Side-chain swaps in a minibinder against a Lachnoanaerobaculum AAA domain

The target was an ATPase dynein-related AAA domain-containing protein from Lachnoanaerobaculum, possibly a single domain of it: MENWGTVNIEGMISLIKESVEEGHEGSALLFLGEPGIGKAEAIKDLATDMGIGFKEIKLDQIDNSDMNMLLKIEKLDDGERKLKYSHSDLLPQIDRDGESGILLLNNITSCTDEVWHTVFDFTRSDRCVNAYRLPEKWVVVYLGNREEDGVDFKKEPWGKLINRCFSLVVNK

Its site comprised strands bearing T6, V7, F166 and L168, a helix presenting L15 and E18, and nearby stretches around W4, H24 and N163.

The starting design was an 82-residue minibinder that met this surface mainly through its first and fourth helices: PTLEEIQENLQAVINPSFSDPYEIEVASEMLAEAFELLAKGEESVDEVFALVERRHRARATPRVLKAFRLMRVITKLKLAQN

Computed backbone of the complex, before any changes:
């Protein structure tokens, strides 16, 4: 039986707030808890209360291609048209979403292996995923179900994610 | 919760959160020193954590320092429940 530290929702929110104020340096945050205890709603409310950006990706509702760069037609200053790569609309963009914010990666324990491996890269020191670099003042939060909810954290690749994050169980 | 219960909870955060044995060692030493000082009752949580961080600044990695600062947050919250 894996023995994890615990906090309640208020504790989770306090930790995320501290991480935003301190910066992204160090590890991402991982919170495991039962579905329906209000984790995502509380985090969105925190972003609103702090006046910062918020992006949620429900990882069980996307496929890997949704994280790819988009090819767009841009009109240049001289009137010419040019094909240009743009980042996925799912990902934070400073000019749209703000200089600071919270990227919430929800349902990490229920997504496909391809999606998992893609978003795992946000734990890298450079925080790059498919040539996208997360803005410096954005904090990454992973949400998932704890082991009692049918997820086996003794199995690869879960150990890698846990070791890359400040990892806790959240109770109501 | 008692100081002992809070410390045990925080050790349970440290253990899975690092793969590097050195980082586990430094974080655990910082936690133990902090809670020894808290048990004396002479300094606030903020003062204790600032002191311990200063003492270990040269040997703690950025990830350990961030974790320690987050442990301060948990400590304050848990003590406020008393």
């Amino acid at each position: 039986m894996e023995n994890w530290g615990t906090v309640n929702i208020e504790g989770m929110i306090s930790l995320i707030k501290e991480s935003v104020e301190e910066g992204h340096e160090g590890s991402a945050l991982l919170f495991l808890g039962e579905p329906g205890i209000g984790k995502a709603e509380a985090i969105k409310d925190l972003a609103t209360d702090m006046g910062i950006g918020f992006k949620e990706i429900k990882l069980d509702q996307i496929d890997n291609s949704d994280m790819n760069m988009l090819l767009k037609i841009e009109k240049l200053d001289d009137g010419e048209r040019k094909l240009k790569y743009s980042h996925s609309d799912l990902l934070p963009q400073i000019d749209r979403d703000g200089e600071s914010g919270i990227l919430l990666l929800n349902n990490i324990t229920s997504c496909t292996d391809e999606v998992w491996h893609t978003v795992f890269d946000f734990t890298r020191s450079d925080r790059c995923v498919n040539a996208y670099r997360l803005p410096e003042k954005w904090v990454v939060v992973y949400l998932g179900n704890r082991e009692e909810d049918g997820v086996d954290f003794k199995k690869e690749p879960w150990g890698k994610l846990i070791n890359r994050c400040f990892s806790l169980v959240v109770n109501k | 919760p008692t100081l002992e219960e809070i410390q045990e909870n925080l050790q349970a955060v440290i253990n899975p959160s690092f793969s590097d044995p050195y980082e586990i060692e430094v974080a655990s030493e910082m936690l133990a020193e902090a809670f020894e000082l808290l048990a004396k009752g002479e300094e606030s949580v903020d003062e204790v954590f600032a002191l311990v961080e200063r003492r270990h600044r040269a040997r703690a990695t950025p990830r350990v320092l961030k974790a320690f600062r987050l442990m301060r947050v948990i400590t304050k919250l848990k003590l406020a429940q008393n």

All target–binder complexes here were modelled, and the outcomes drawn from them were predictions, not measurements.

The first mutant was V13→L/S19→N. Binder V13, in helix 1, lay against target G5, F166 and L168, while binder S19, in the following loop, touched target N163. The mutant ranked far below the starting design. Both new residues only grazed the target, and binder R63 lost its hydrogen bond to the N163 backbone. Leucine may have been too bulky for the space, though either swap could have been responsible.

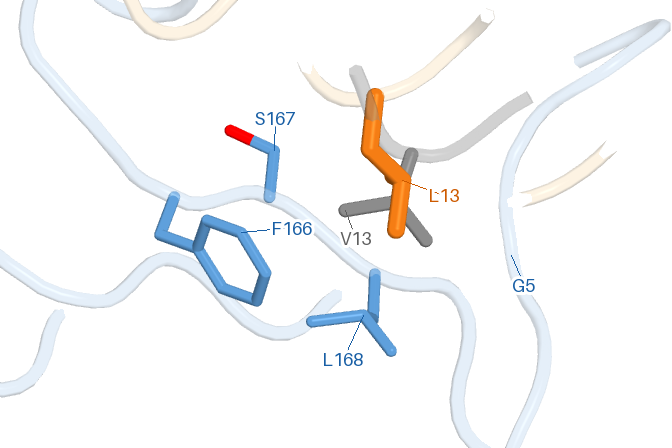
V13→L beside target G5, F166 and L168, with the old side chain gray, the new one orange and target residues blue. The close-ups each come from a single predicted structure, whose polar contacts are dashed; a bond that most other predictions lack is treated as absent in the text.

In S17→Q/S19→T, the helix 1 serine had hydrogen-bonded to the backbone of target C165 and S167, and the loop serine had touched target N163. The modelled interaction became much weaker. T19 and the Q17 backbone bonded to N163, and Q17 leaned on target F166, but the original S17 bonds were gone. Glutamine was probably too long to reproduce them.

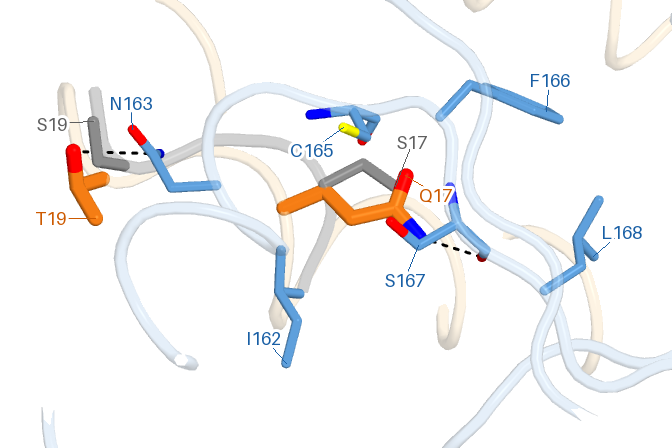
S17→Q/S19→T near target N163, C165, F166 and S167.

R69→S/L70→E changed helix 4, where R69 formed a salt bridge with target E22 and L70 nestled among target L15, E18 and F166. This pair was expected to reduce affinity sharply. The binder could not be placed reliably, so there were no new contacts to interpret. A carboxylate facing hydrophobic residues and another glutamate was a plausible cause, as was removing the arginine.

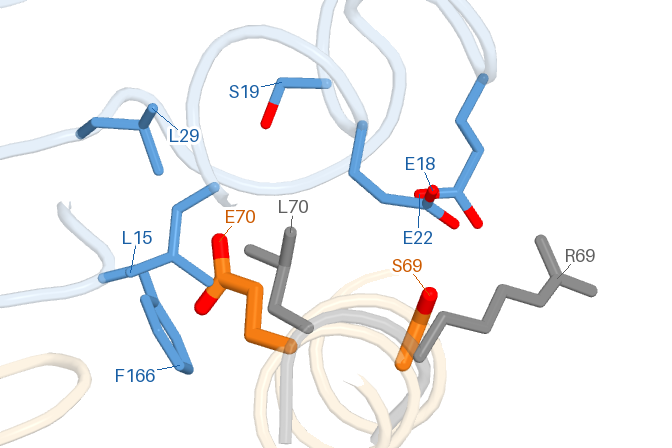
R69→S/L70→E overlaid on the earlier pose, beside target L15, E18, E22 and F166.

K66→Y/A67→F put aromatic rings on helix 4. K66 had touched target S19 and G26 and bonded to the backbone of target G23 and E25, while A67 rested on target F166. The mutant ranked lower. Y66 hydrogen-bonded to target S19 and S27, and F67 still met F166, but the binder shifted and its N9 and A12 lost contacts. The added bulk may have levered helix 1 out of position.

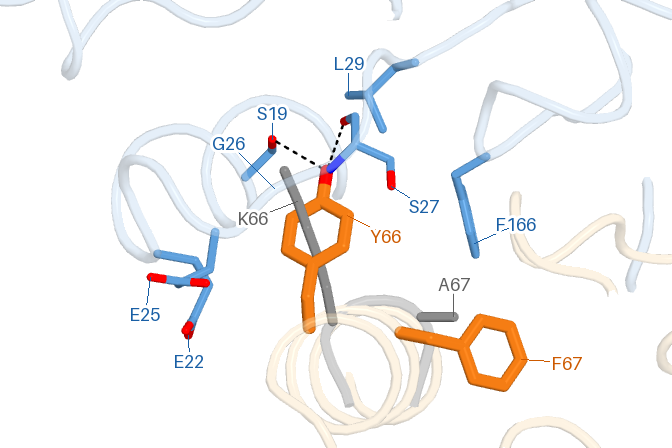
K66→Y/A67→F with target S19, E22, S27 and F166.

Next came N9→D/L70→M. N9, in helix 1, touched target G5 and bonded to the target T6 backbone, and L70 sat against target L15, E18 and F166. Predicted affinity fell steeply. Methionine kept leucine's partners, but D9 lost the T6 bond, and binder P16 and S17 also gave up hydrogen bonds. Aspartate was the likelier culprit, since its side chain cannot donate a hydrogen bond as asparagine's can.

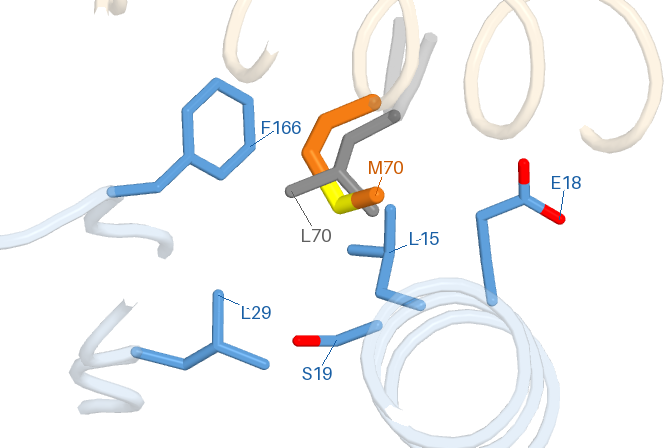
L70→M among target L15, E18 and F166.

R69→L/L70→Q again replaced the arginine paired with target E22 and the leucine against target L15, E18 and F166. It ranked much lower. L69 found no lasting partner, while Q70 retained L15 and F166. Losing the salt bridge and setting a polar amide against a hydrophobic patch could both have contributed.

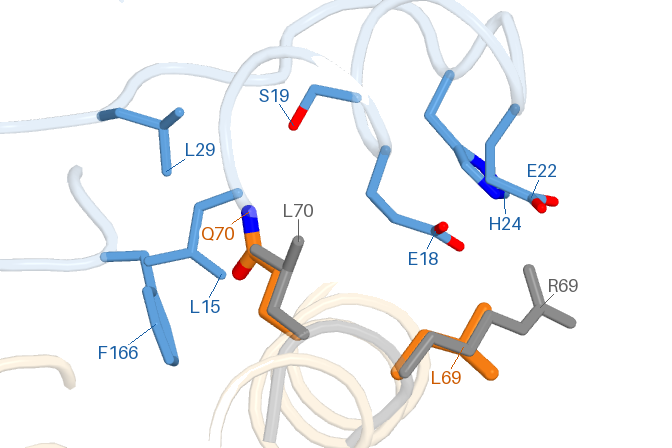
R69→L/L70→Q facing target L15, E18, E22 and F166.

S19→D/K66→L altered the loop serine touching target N163 and the lysine bonded to the backbone of target G23 and E25. The modelled interaction got stronger, making this the best design so far, and both swaps were carried forward. D19 stayed against N163, L66 lay along target H24 and E25, and binder P62 gained contact with E25. Leucine may have settled more comfortably against that target loop, but its effect could not be separated from the aspartate's.

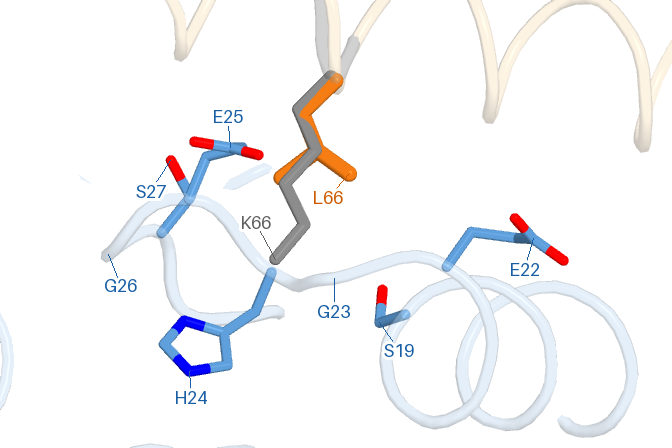
K66→L alongside target G23, H24, E25 and G26.

On that background, N9→D/F18→Y changed the asparagine bonded to target T6 and a loop phenylalanine that only brushed target N163. The result ranked far below the best design so far. Y18 made a main-chain hydrogen bond with N163, but binder P16 lost its own, and D9 again lacked the T6 bond. The recurrence cast more suspicion on aspartate at position 9, although it was never tested alone.

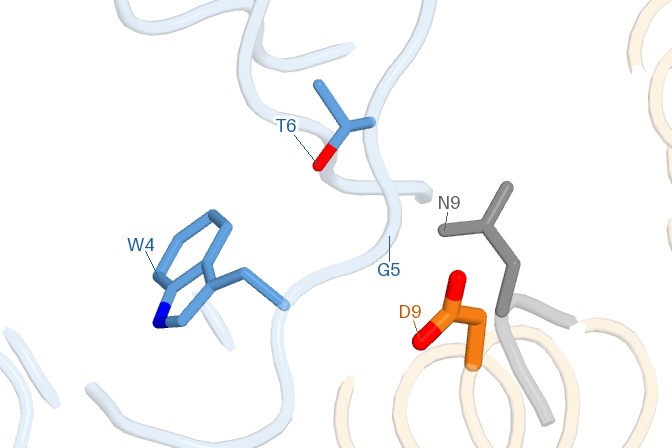
N9→D next to target W4, G5 and T6.

V13→N/L70→S made polar two residues that shared target F166, with V13 also touching target G5 and L168, and L70 target L15 and E18. A large loss of affinity was predicted. The binder moved, both new residues met target W4, and binder N9 came away from the target. Removing hydrophobic cover from F166 probably left too little to hold the original pose.

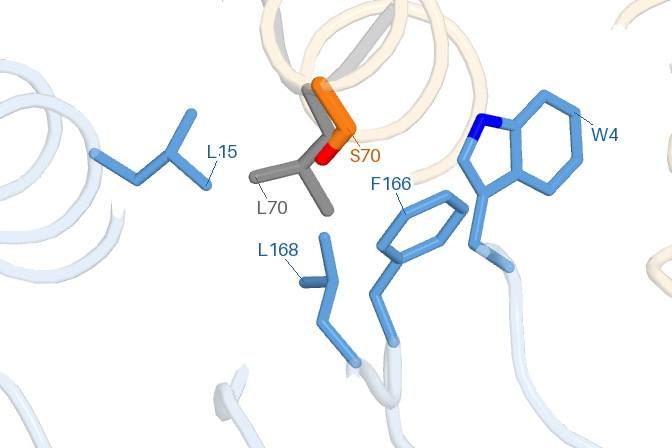
L70→S near target W4, L15 and F166, with the old binder overlaid on the new pose.

P16→I/L77→V involved both helices. In helix 1, the P16 backbone bonded to target N163, and in helix 4, L77 touched target E10. These swaps were expected to enhance affinity, and both joined the best design so far. I16 kept the backbone bond while reaching target N3 and W4, V77 rested on target G11, and binder M71 gained contact with target F166. Extra hydrophobic packing on W4 was an attractive explanation, though valine may also have helped.

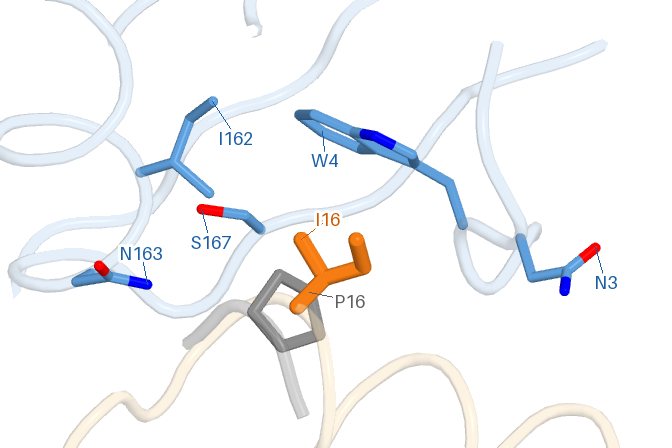
P16→I with target N3, W4 and N163.

S17→Y/V73→R replaced the serine now bonded to the target S167 backbone and a helix 4 valine seated against target S14, L15 and E18. The modelled interaction weakened greatly. Y17 bonded to target S27 and R73 formed a salt bridge with E18, but the S167 bond vanished, as did bonds from binder I16 and R63. The larger side chains may have disturbed a close fit for which their new contacts could not compensate.

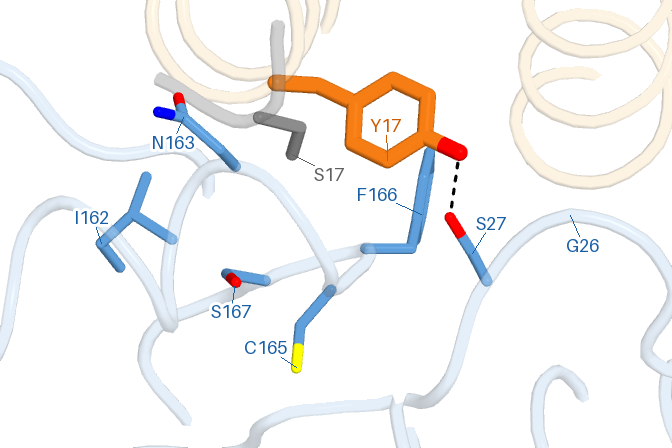
S17→Y beside target S27, C165, F166 and S167.

P1→M/L66→K changed the binder's first residue, which had no regular target partner, and restored lysine where leucine touched target H24. The ranking hardly moved, and neither swap was kept. M1 remained unengaged and K66 lay against target E25. This suggested that leucine was not essential here, and that D19 might have mattered in the earlier gain.

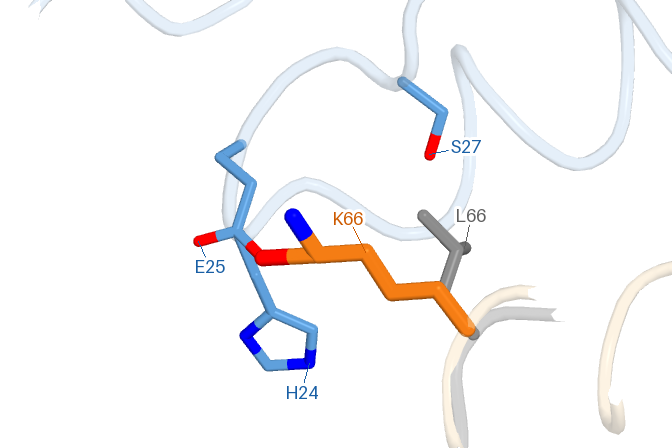
L66→K near target H24, E25 and S27.

In I74→W/V77→T, the helix 4 isoleucine had fitted among target V7, L15 and F166, and the valine had covered target G11. The pair was expected to reduce affinity substantially. W74 met only target T6 and V7, T77 made no consistent contact, and binder N9 lost its hydrogen bond. Tryptophan was probably too large for the hollow, disturbing helix 1 as well.

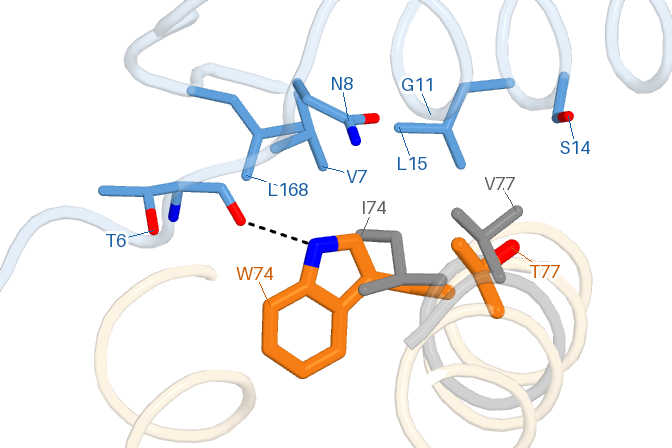
I74→W/V77→T against target T6, V7, G11 and L15.

V13→A/V77→A trimmed one valine touching target G5, F166 and L168 and another touching target G11. The modelled interaction was essentially unchanged, so the valines stayed. A13 retained F166 and A77 just skimmed G11, while binder S17 reached F166 and binder I74 reached L168. Neighbouring residues apparently made up for the smaller side chains.

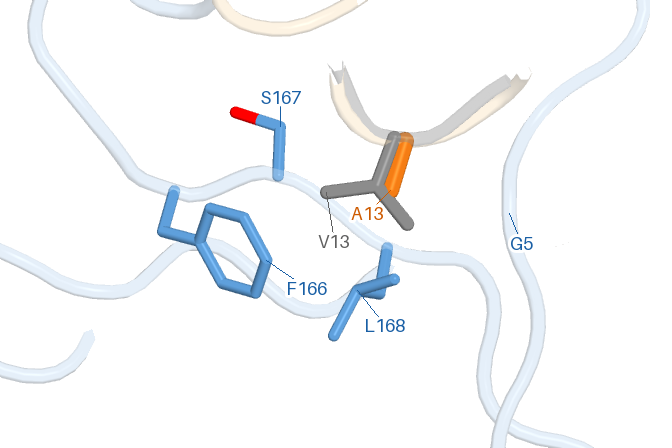
V13→A beside target G5, F166 and L168.

N9→T/S17→R exchanged the helix 1 residues bonded to the backbone of target T6 and S167, respectively. This mutant ranked far lower. T9 had no stable partner, R17 touched target N163 and bonded to the target C165 backbone, and the binder slid so that its V13, M71 and I74 met target W4. The original hydrogen bonds had probably kept helix 1 in register.

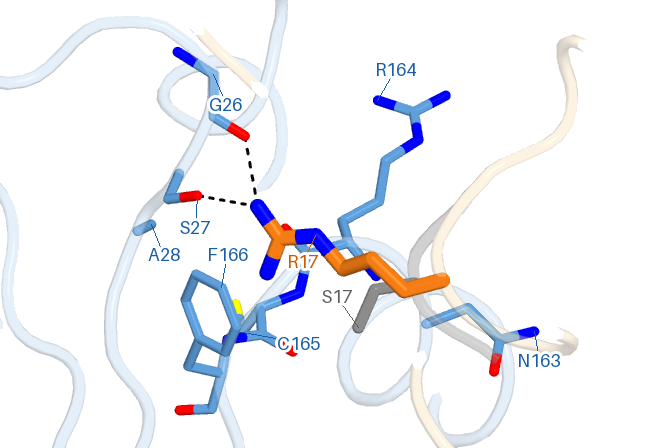
S17→R near target N163, C165 and F166, with the old binder overlaid on the new pose.

The best design overall carried P16→I/S19→D/K66→L/L77→V, ranked far above the start and had a confidently predicted interface: PTLEEIQENLQAVINISFDDPYEIEVASEMLAEAFELLAKGEESVDEVFALVERRHRARATPRVLLAFRLMRVITKVKLAQN

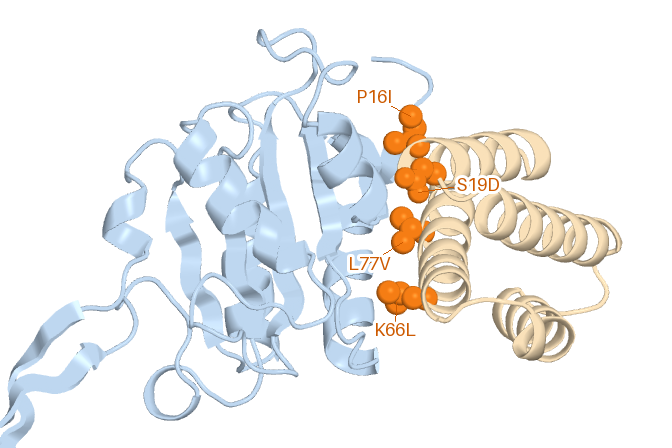
The final complex, with the target pale blue, the binder pale orange and the side chains changed from the start as orange spheres.

Taken together, the predictions favored moderately sized hydrophobic side chains over target V7, L15 and F166, supplied by binder A67, L70, M71, V73 and I74, with valine or alanine at position 13. Beside that patch they favored short polar residues able to bond to the target backbone, namely binder N9 and S17. Binder R63 added further bonds to the backbone, and R72 paired with target E18. At the binder's rim, isoleucine at 16 and aspartate at 19 each belonged to a favored pair, while 66 appeared to accept leucine or lysine, and 77 valine or alanine.

The predictions disfavored mutants with polar residues at binder position 70, extra bulk at 13, 17, 67, 73 or 74, or replacements for N9 or R69. Because the swaps came in pairs, these preferences remained inferences, firmest where several mutants agreed, as at positions 9, 17 and 70.